# Shaping a minibinder against a bacterial DNA repair protein

We begin with a 71-residue helical minibinder, modelled against its target, a DNA repair protein from bacteria.

The starting design: NGDGSGPDPNFKITAEKFDELLDTLSLFAEDYHSGKSTAEHLDRMLSILRSSGKRISKQELRDIAERIVAR

The target: MKKTTQRVSEIRVSYRPRAGHKPLIQTSQDAFNELHPFFPSQTIALQERVVALYLNRANRVLGAYEVSKGGISGTVVDARLILSVGLKVACSGIILGHNHPSGNPTPSQQDLELTARLREACKLVDMRLLDHLILIPDGRFQSLADEGYL

Co-folded model of the target and the binder:
Amino acid sequence: MKKTTQRVSEIRVSYRPRAGHKPLIQTSQDAFNELHPFFPSQTIALQERVVALYLNRANRVLGAYEVSKGGISGTVVDARLILSVGLKVACSGIILGHNHPSGNPTPSQQDLELTARLREACKLVDMRLLDHLILIPDGRFQSLADEGYL
Amino acid sequence: NGDGSGPDPNFKITAEKFDELLDTLSLFAEDYHSGKSTAEHLDRMLSILRSSGKRISKQELRDIAERIVAR
Repeated sequence: MKKTTQRVSEIRVSYRPRAGHKPLIQTSQDAFNELHPFFPSQTIALQERVVALYLNRANRVLGAYEVSKGGISGTVVDARLILSVGLKVACSGIILGHNHPSGNPTPSQQDLELTARLREACKLVDMRLLDHLILIPDGRFQSLADEGYL
Repeated sequence: NGDGSGPDPNFKITAEKFDELLDTLSLFAEDYHSGKSTAEHLDRMLSILRSSGKRISKQELRDIAERIVAR
């Protein structure tokens, strides 16, 4: 007997452009300000989330997409999901964000591997990975671009 | 500009071609890690990208693909 659920996994893609609201990203703090609302205070210390911001050529945010609620997986499949959304919204740049529930701002090896892999995959399709932010529950963040990983 | 050093102004890839590109990259990864020849899948990725308007050499594509899958 088949023991799997009778329902496939739900993929949530949410893009609802608002007239005139495309925040400009000039600094990692700007990116953090746009990412932070997607990490609720109830779960930021409990559960890893991965969120992508999609930017146009003027570095304005087109929208955000919650990539996962289970941490980072540095596989080609993860890059496919992130970049497929980018194609649909016609972005030129991507900023990735995820939280460390532990409060440790240091990127893990898996964080660095995903970042490197996604950066290379972006090159194939003329997008740019602009930054990867690690958010922690106390409201601080680390920017991999600011730290020289990008 | 055809040196691979930035966005190509005429590059447009459809969702279908992008899915095919990443499927082929996964097959490239399997052969790479198995020690098999990667040439067939590299040529297929190159064809997909060039037909979508990207100006990239075979060696540049090999270098990028290997960096993606080497982990």

On the binder's helix 1, F18 rests against a largely hydrophobic target patch, while D19 and D23 pair with target R80. Helix 3 lies along target E120, A121 and L124. Nearby, the binder's N-terminal loop and the loop carrying K54 meet target D126.

Every structure and outcome here comes from computation, with nothing measured at the bench. Each step mutates the best design so far, the incumbent, and is judged against it.

## Helices 1 and 2

Step 1 is F18V, and it is predicted to weaken binding. The phenylalanine reaches from helix 1 to target L83, S84, L87 and V125. Valine is probably too short to cover that patch, though the variant cannot be placed reliably enough to check. We keep F18.

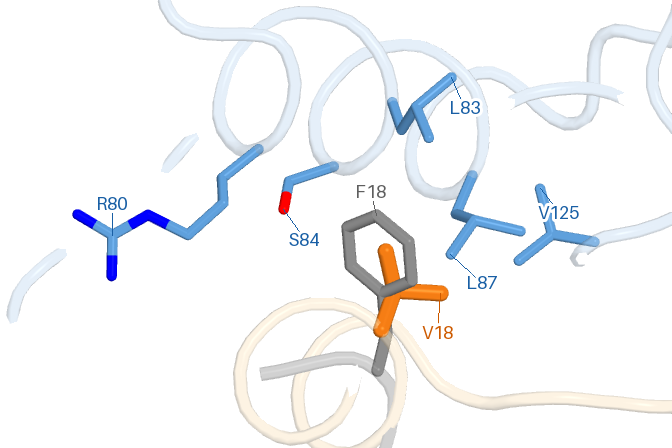
F18V beside target R80, L83, S84, L87 and V125, with the old side chain gray, the new one orange and target residues blue. These views use one predicted model apiece and draw its polar contacts as dashes; a bond that most other predictions lack is treated as absent in the text.

In step 2, L49F on helix 2 is strongly disfavored by the calculation. The leucine sits against target L124, and with phenylalanine no dependable binding mode emerges. Both are hydrophobic, so we may suspect the ring's size or shape.

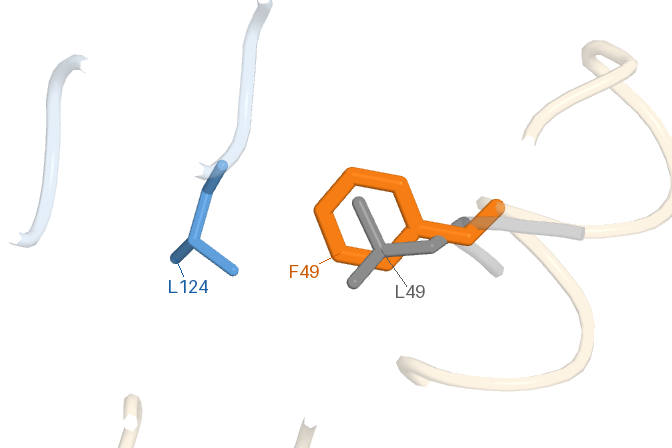
L49F next to target L124.

## The K54 loop and helix 3

Step 3 pairs K54Y with I68Q, and predicted binding weakens greatly. From its loop, binder K54 hydrogen-bonds to the backbone of target K123, leans on L124 and forms a salt bridge with D126. On helix 3, I68 lies against target E120, A121 and L124, with a backbone hydrogen bond to R117. The variant's placement is uncertain, and we cannot divide the blame.

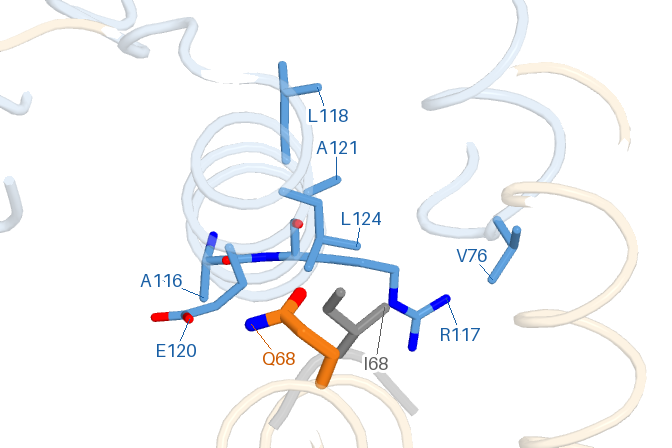
I68Q, overlaid on the incumbent's pose, near target R117, E120, A121 and L124.

Step 4 tries K54F alone, which the calculation heavily disfavors. There is no trustworthy pose to inspect, but a phenyl ring can supply neither lysine's charge nor its hydrogen bond, a likely reason for the loss.

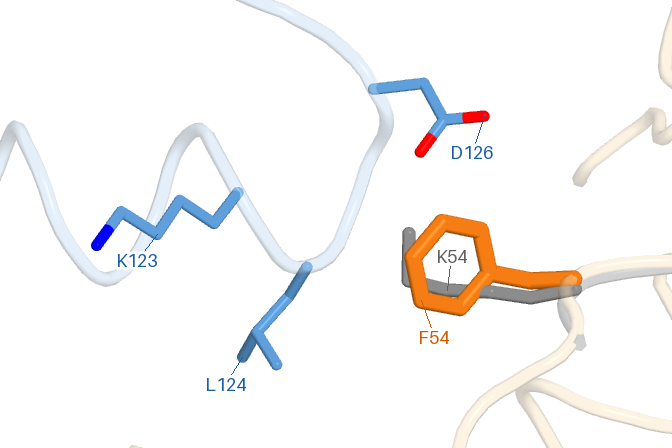
K54F, overlaid on the incumbent's pose, with target K123, L124 and D126.

L21K and K54H, together in step 5, are predicted to weaken binding sharply. L21, on helix 1, only grazes target V125, and the variant finds no clear seat. Histidine is shorter than lysine and mostly neutral, so it may serve target D126 poorly, but a new charge at binder position 21 could also hurt.

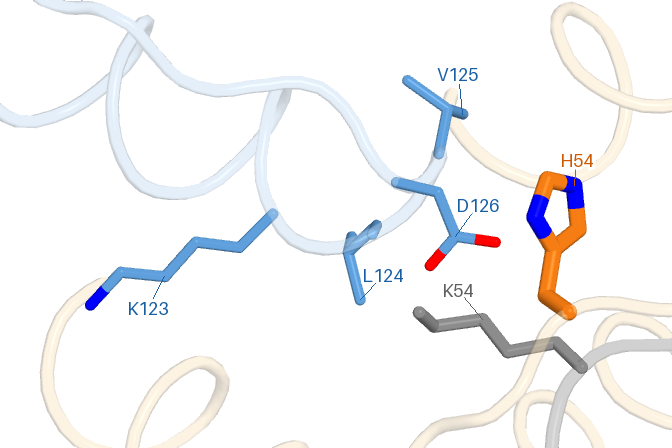
K54H beside target K123, L124, V125 and D126.

Step 6 puts L61V and R67Y into helix 3, and the pair is strongly disfavored. L61 just brushes target L124, whereas R67 lies along target E120 and forms a salt bridge with it. Losing that charge pair is a plausible cost, but the geometry is unresolved and neither mutation is isolated. The starting design remains the incumbent.

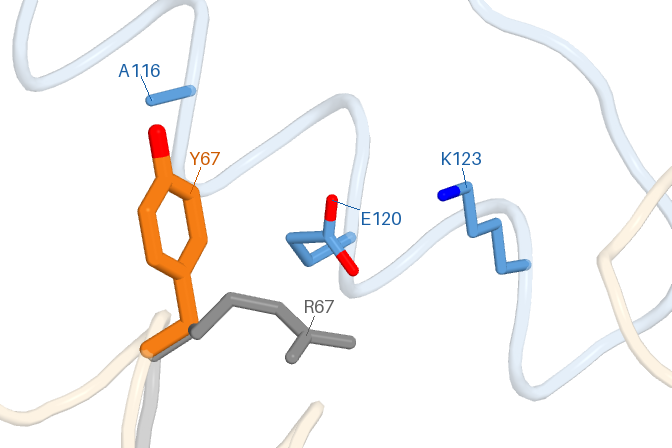
R67Y with target A116, E120 and K123.

## Around target R80 and D126

Step 7 brings S26E to helix 1, and it is predicted to strengthen binding greatly. The serine has no consistent contact with the target. Glutamate, longer and negatively charged, reaches target V76 and forms a salt bridge with R80, which probably explains the gain. Binder L21 also settles against target L124. We carry E26 forward.

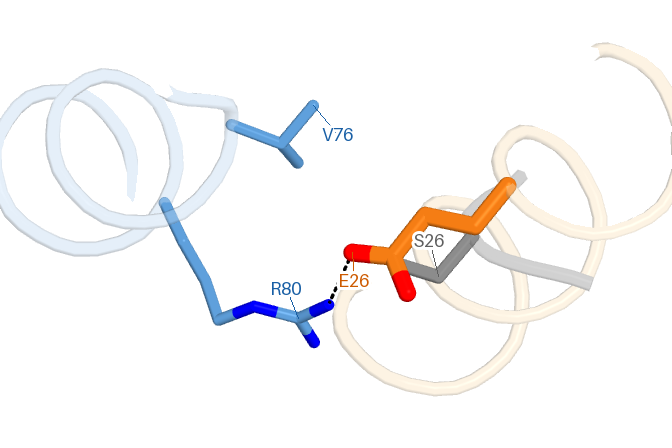
S26E with target V76 and R80.

In step 8 we have P7E with K54E, a combination the calculation disfavors by a wide margin. In the incumbent, loop residue P7 touches target R57, and K54 holds its usual partners. The variant cannot be positioned with confidence. Repulsion between E54 and target D126 is a reasonable guess, although P7E may contribute.

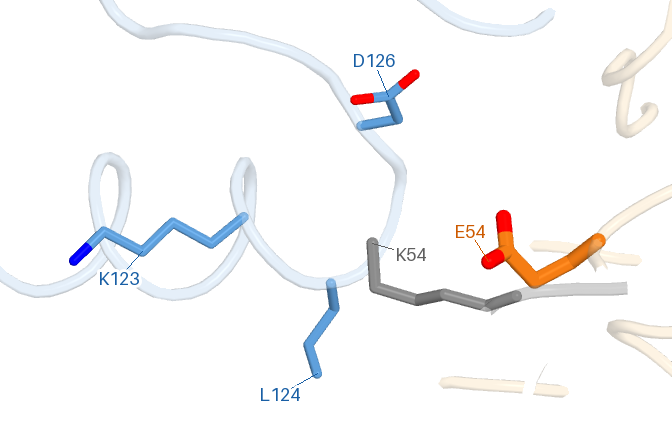
K54E near target K123, L124 and D126.

Step 9, D23N plus L61V, is predicted to weaken binding. On helix 1, the neutral amide trades a salt bridge with target R80 for a hydrogen bond, while V61 gives up leucine's faint touch on target L124. Binder F18 also loses contact with R80, and L21 with L124. The missing charge may matter, but both mutations remain suspects.

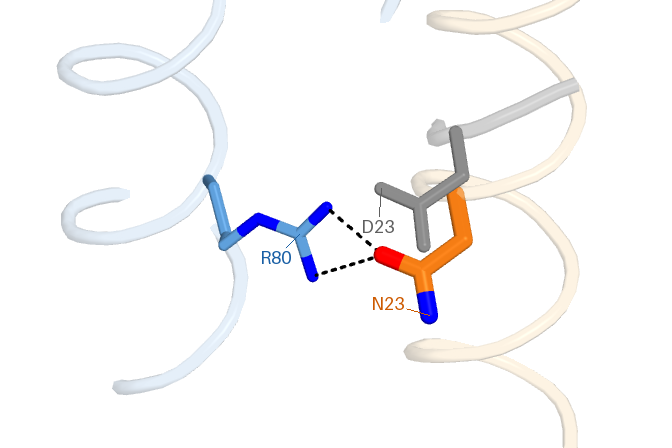
D23N beside target R80.

For step 10 the mutation is F18H, and the calculation strongly disfavors it. Histidine still meets target L83, L87 and V125, and touches S84 in place of R80. Elsewhere, binder I13 leaves target L87, L21 leaves L124, and D19 loses its salt bridge to R80. A polar ring can occupy this patch, then, but apparently suits it much less well.

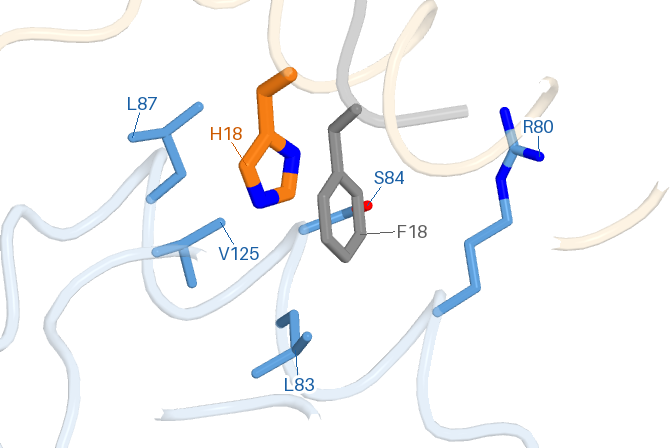
F18H among target R80, L83, S84, L87 and V125.

With K54I, step 11, predicted binding is much weaker, and no convincing complex forms. Isoleucine offers hydrocarbon for target L124 but nothing polar for D126 or the K123 backbone, which again points to lysine's charged tip.

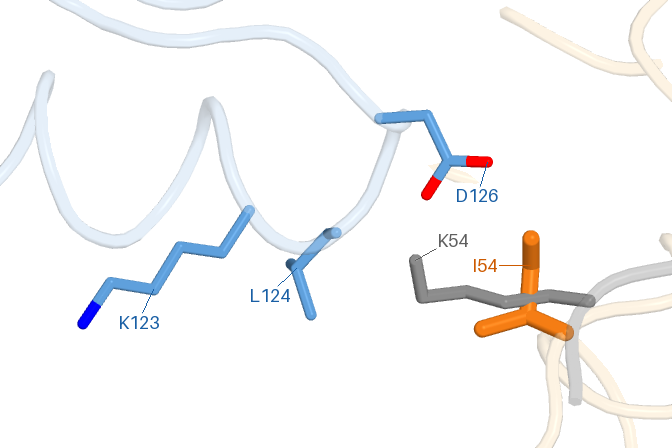
K54I, overlaid on the incumbent's pose, with target K123, L124 and D126.

Step 12 combines D19E on helix 1 with R71N at the C-terminus, and the calculation favors it. E19 keeps the salt bridge to target R80, without the backbone hydrogen bond that D19 makes. N71 skims target E113 and R117, where arginine skims only R117. Binder F18 loses its contact with R80, and L21 with L124. These contacts do not explain the gain, and both mutations pass into the incumbent.

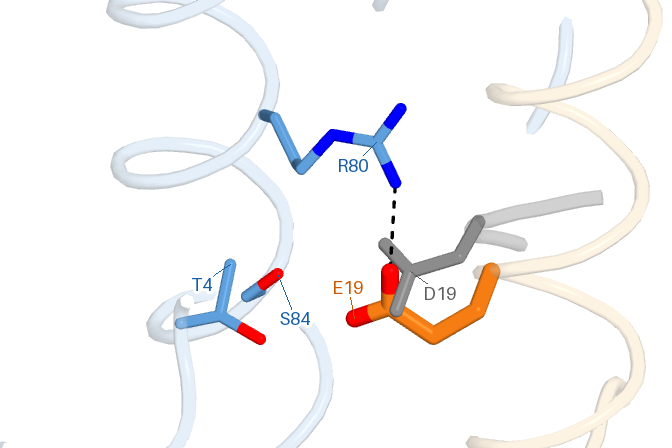
D19E with target T4, R80 and S84.

## The surface around target A121

Step 13 takes I68Q by itself, and it is predicted to weaken binding severely. The isoleucine covers target E120, A121 and L124, while the glutamine variant has no well-defined pose. Presumably an amide is a poor match for this mostly nonpolar spot.

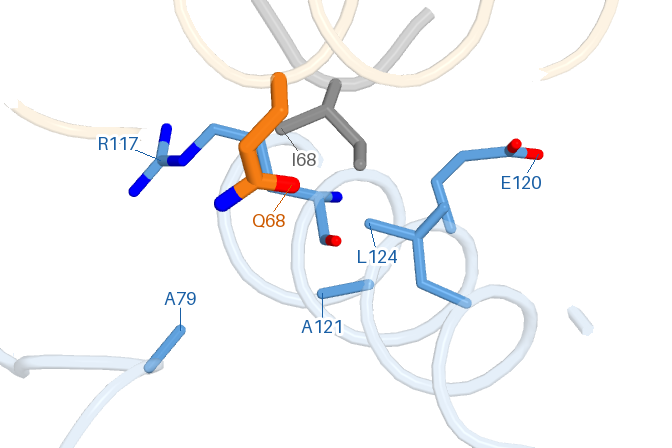
I68Q near target A79, R117, E120, A121 and L124.

Step 14 is L22W, on helix 1, and it is predicted to strengthen binding. Leucine contacts only target R80, but tryptophan spreads across A79, R80, L83 and A121. Its broad ring appears to fill space between the target's helices that leucine leaves open. W22 joins the incumbent.

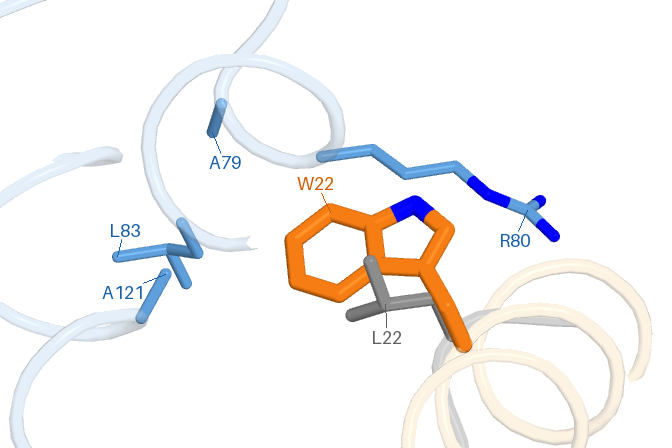
L22W with target A79, R80, L83 and A121.

## The binder's loops and helix 3

In step 15, K54F is tried on this incumbent and is strongly disfavored. This time we have a pose to read. The ring rests on target K123 and L124, but the backbone hydrogen bond and the D126 salt bridge are gone. Binder E19 also loses a hydrogen bond to target S84. Nonpolar contact seems unable to replace what lysine provides.

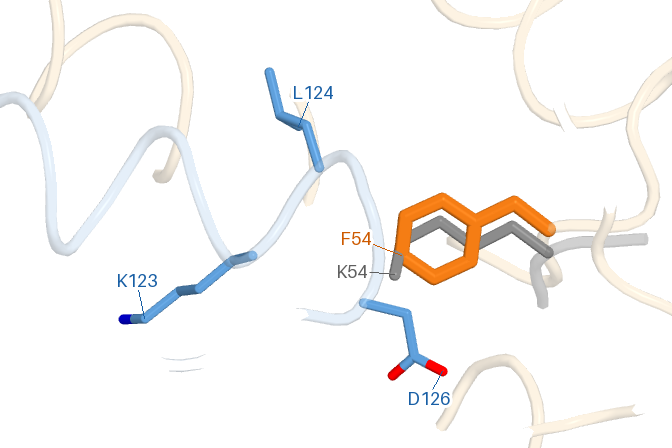
K54F beside target K123, L124 and D126.

Step 16 joins F11L to I68N, and predicted binding weakens. In the N-terminal loop, L11 keeps phenylalanine's contacts with target V125 and D126. N68 hydrogen-bonds to the backbone of target R117 but gives up isoleucine's packing against R117, E120, A121 and L124. The binder shifts, with N71 meeting target A116 and E19 losing its hydrogen bond to S84. Step 13 makes position 68 the likelier cause, without proving it.

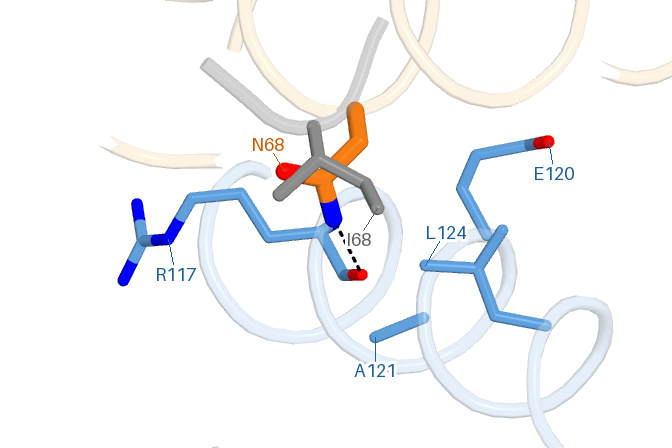
I68N with target R117, E120, A121 and L124.

Step 17, P7K, leaves predicted binding about the same. The loop proline scarcely reaches target D126. Lysine lies against it, but also comes near the positive charge of target R57, so the effects may cancel. Meanwhile, target R117 gains a backbone hydrogen bond with binder N71 and loses its packing with I68. The incumbent stays, with P7.

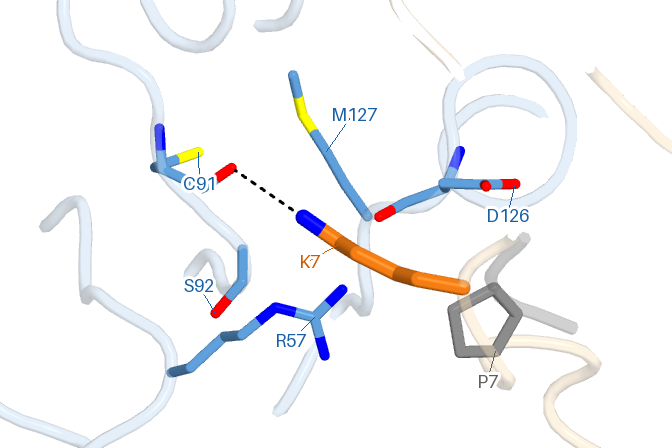
P7K near target R57, C91, S92, D126 and M127.

## The interface as a whole

The best design is the one from step 14, carrying D19E, L22W, S26E and R71N. It is predicted to bind much more strongly than the start, and its interface is modelled with confidence.

Its sequence: NGDGSGPDPNFKITAEKFEELWDTLELFAEDYHSGKSTAEHLDRMLSILRSSGKRISKQELRDIAERIVAN

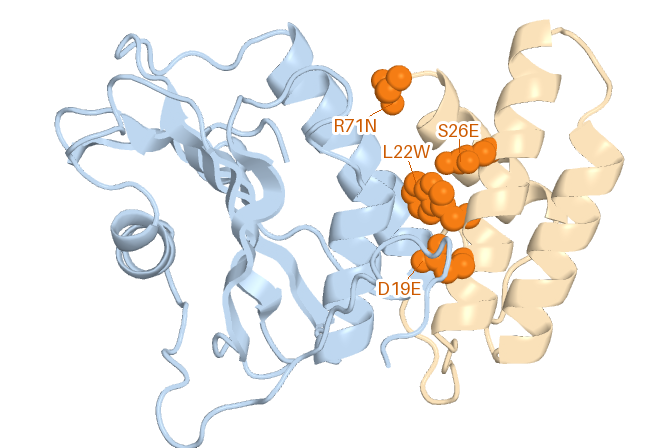
The final complex, with the target pale blue, the binder pale orange and side chains that differ from the start as orange spheres.

So what does this target want? Around target R80, the predictions favor acidic side chains on helix 1, here E19, D23 and E26, with the clearest evidence at position 26. Beside them they favor large hydrophobic rings: F18 over target L83, L87 and V125, and W22 reaching from target A79 to A121.

Along the target's other helix, they favor a nonpolar I68 against A121 and L124, and a lysine at binder position 54 to engage D126 and the K123 backbone. Binder F11, I13, I64 and R67 complete the modelled interface, though none is tested alone.

The predictions argue against a small or polar residue at binder position 18, phenylalanine at 49 and an amide at 68. Less certainly, they discourage removing the charge at 23 or 67. And every variant that replaces K54, alone or with another mutation, is strongly disfavored.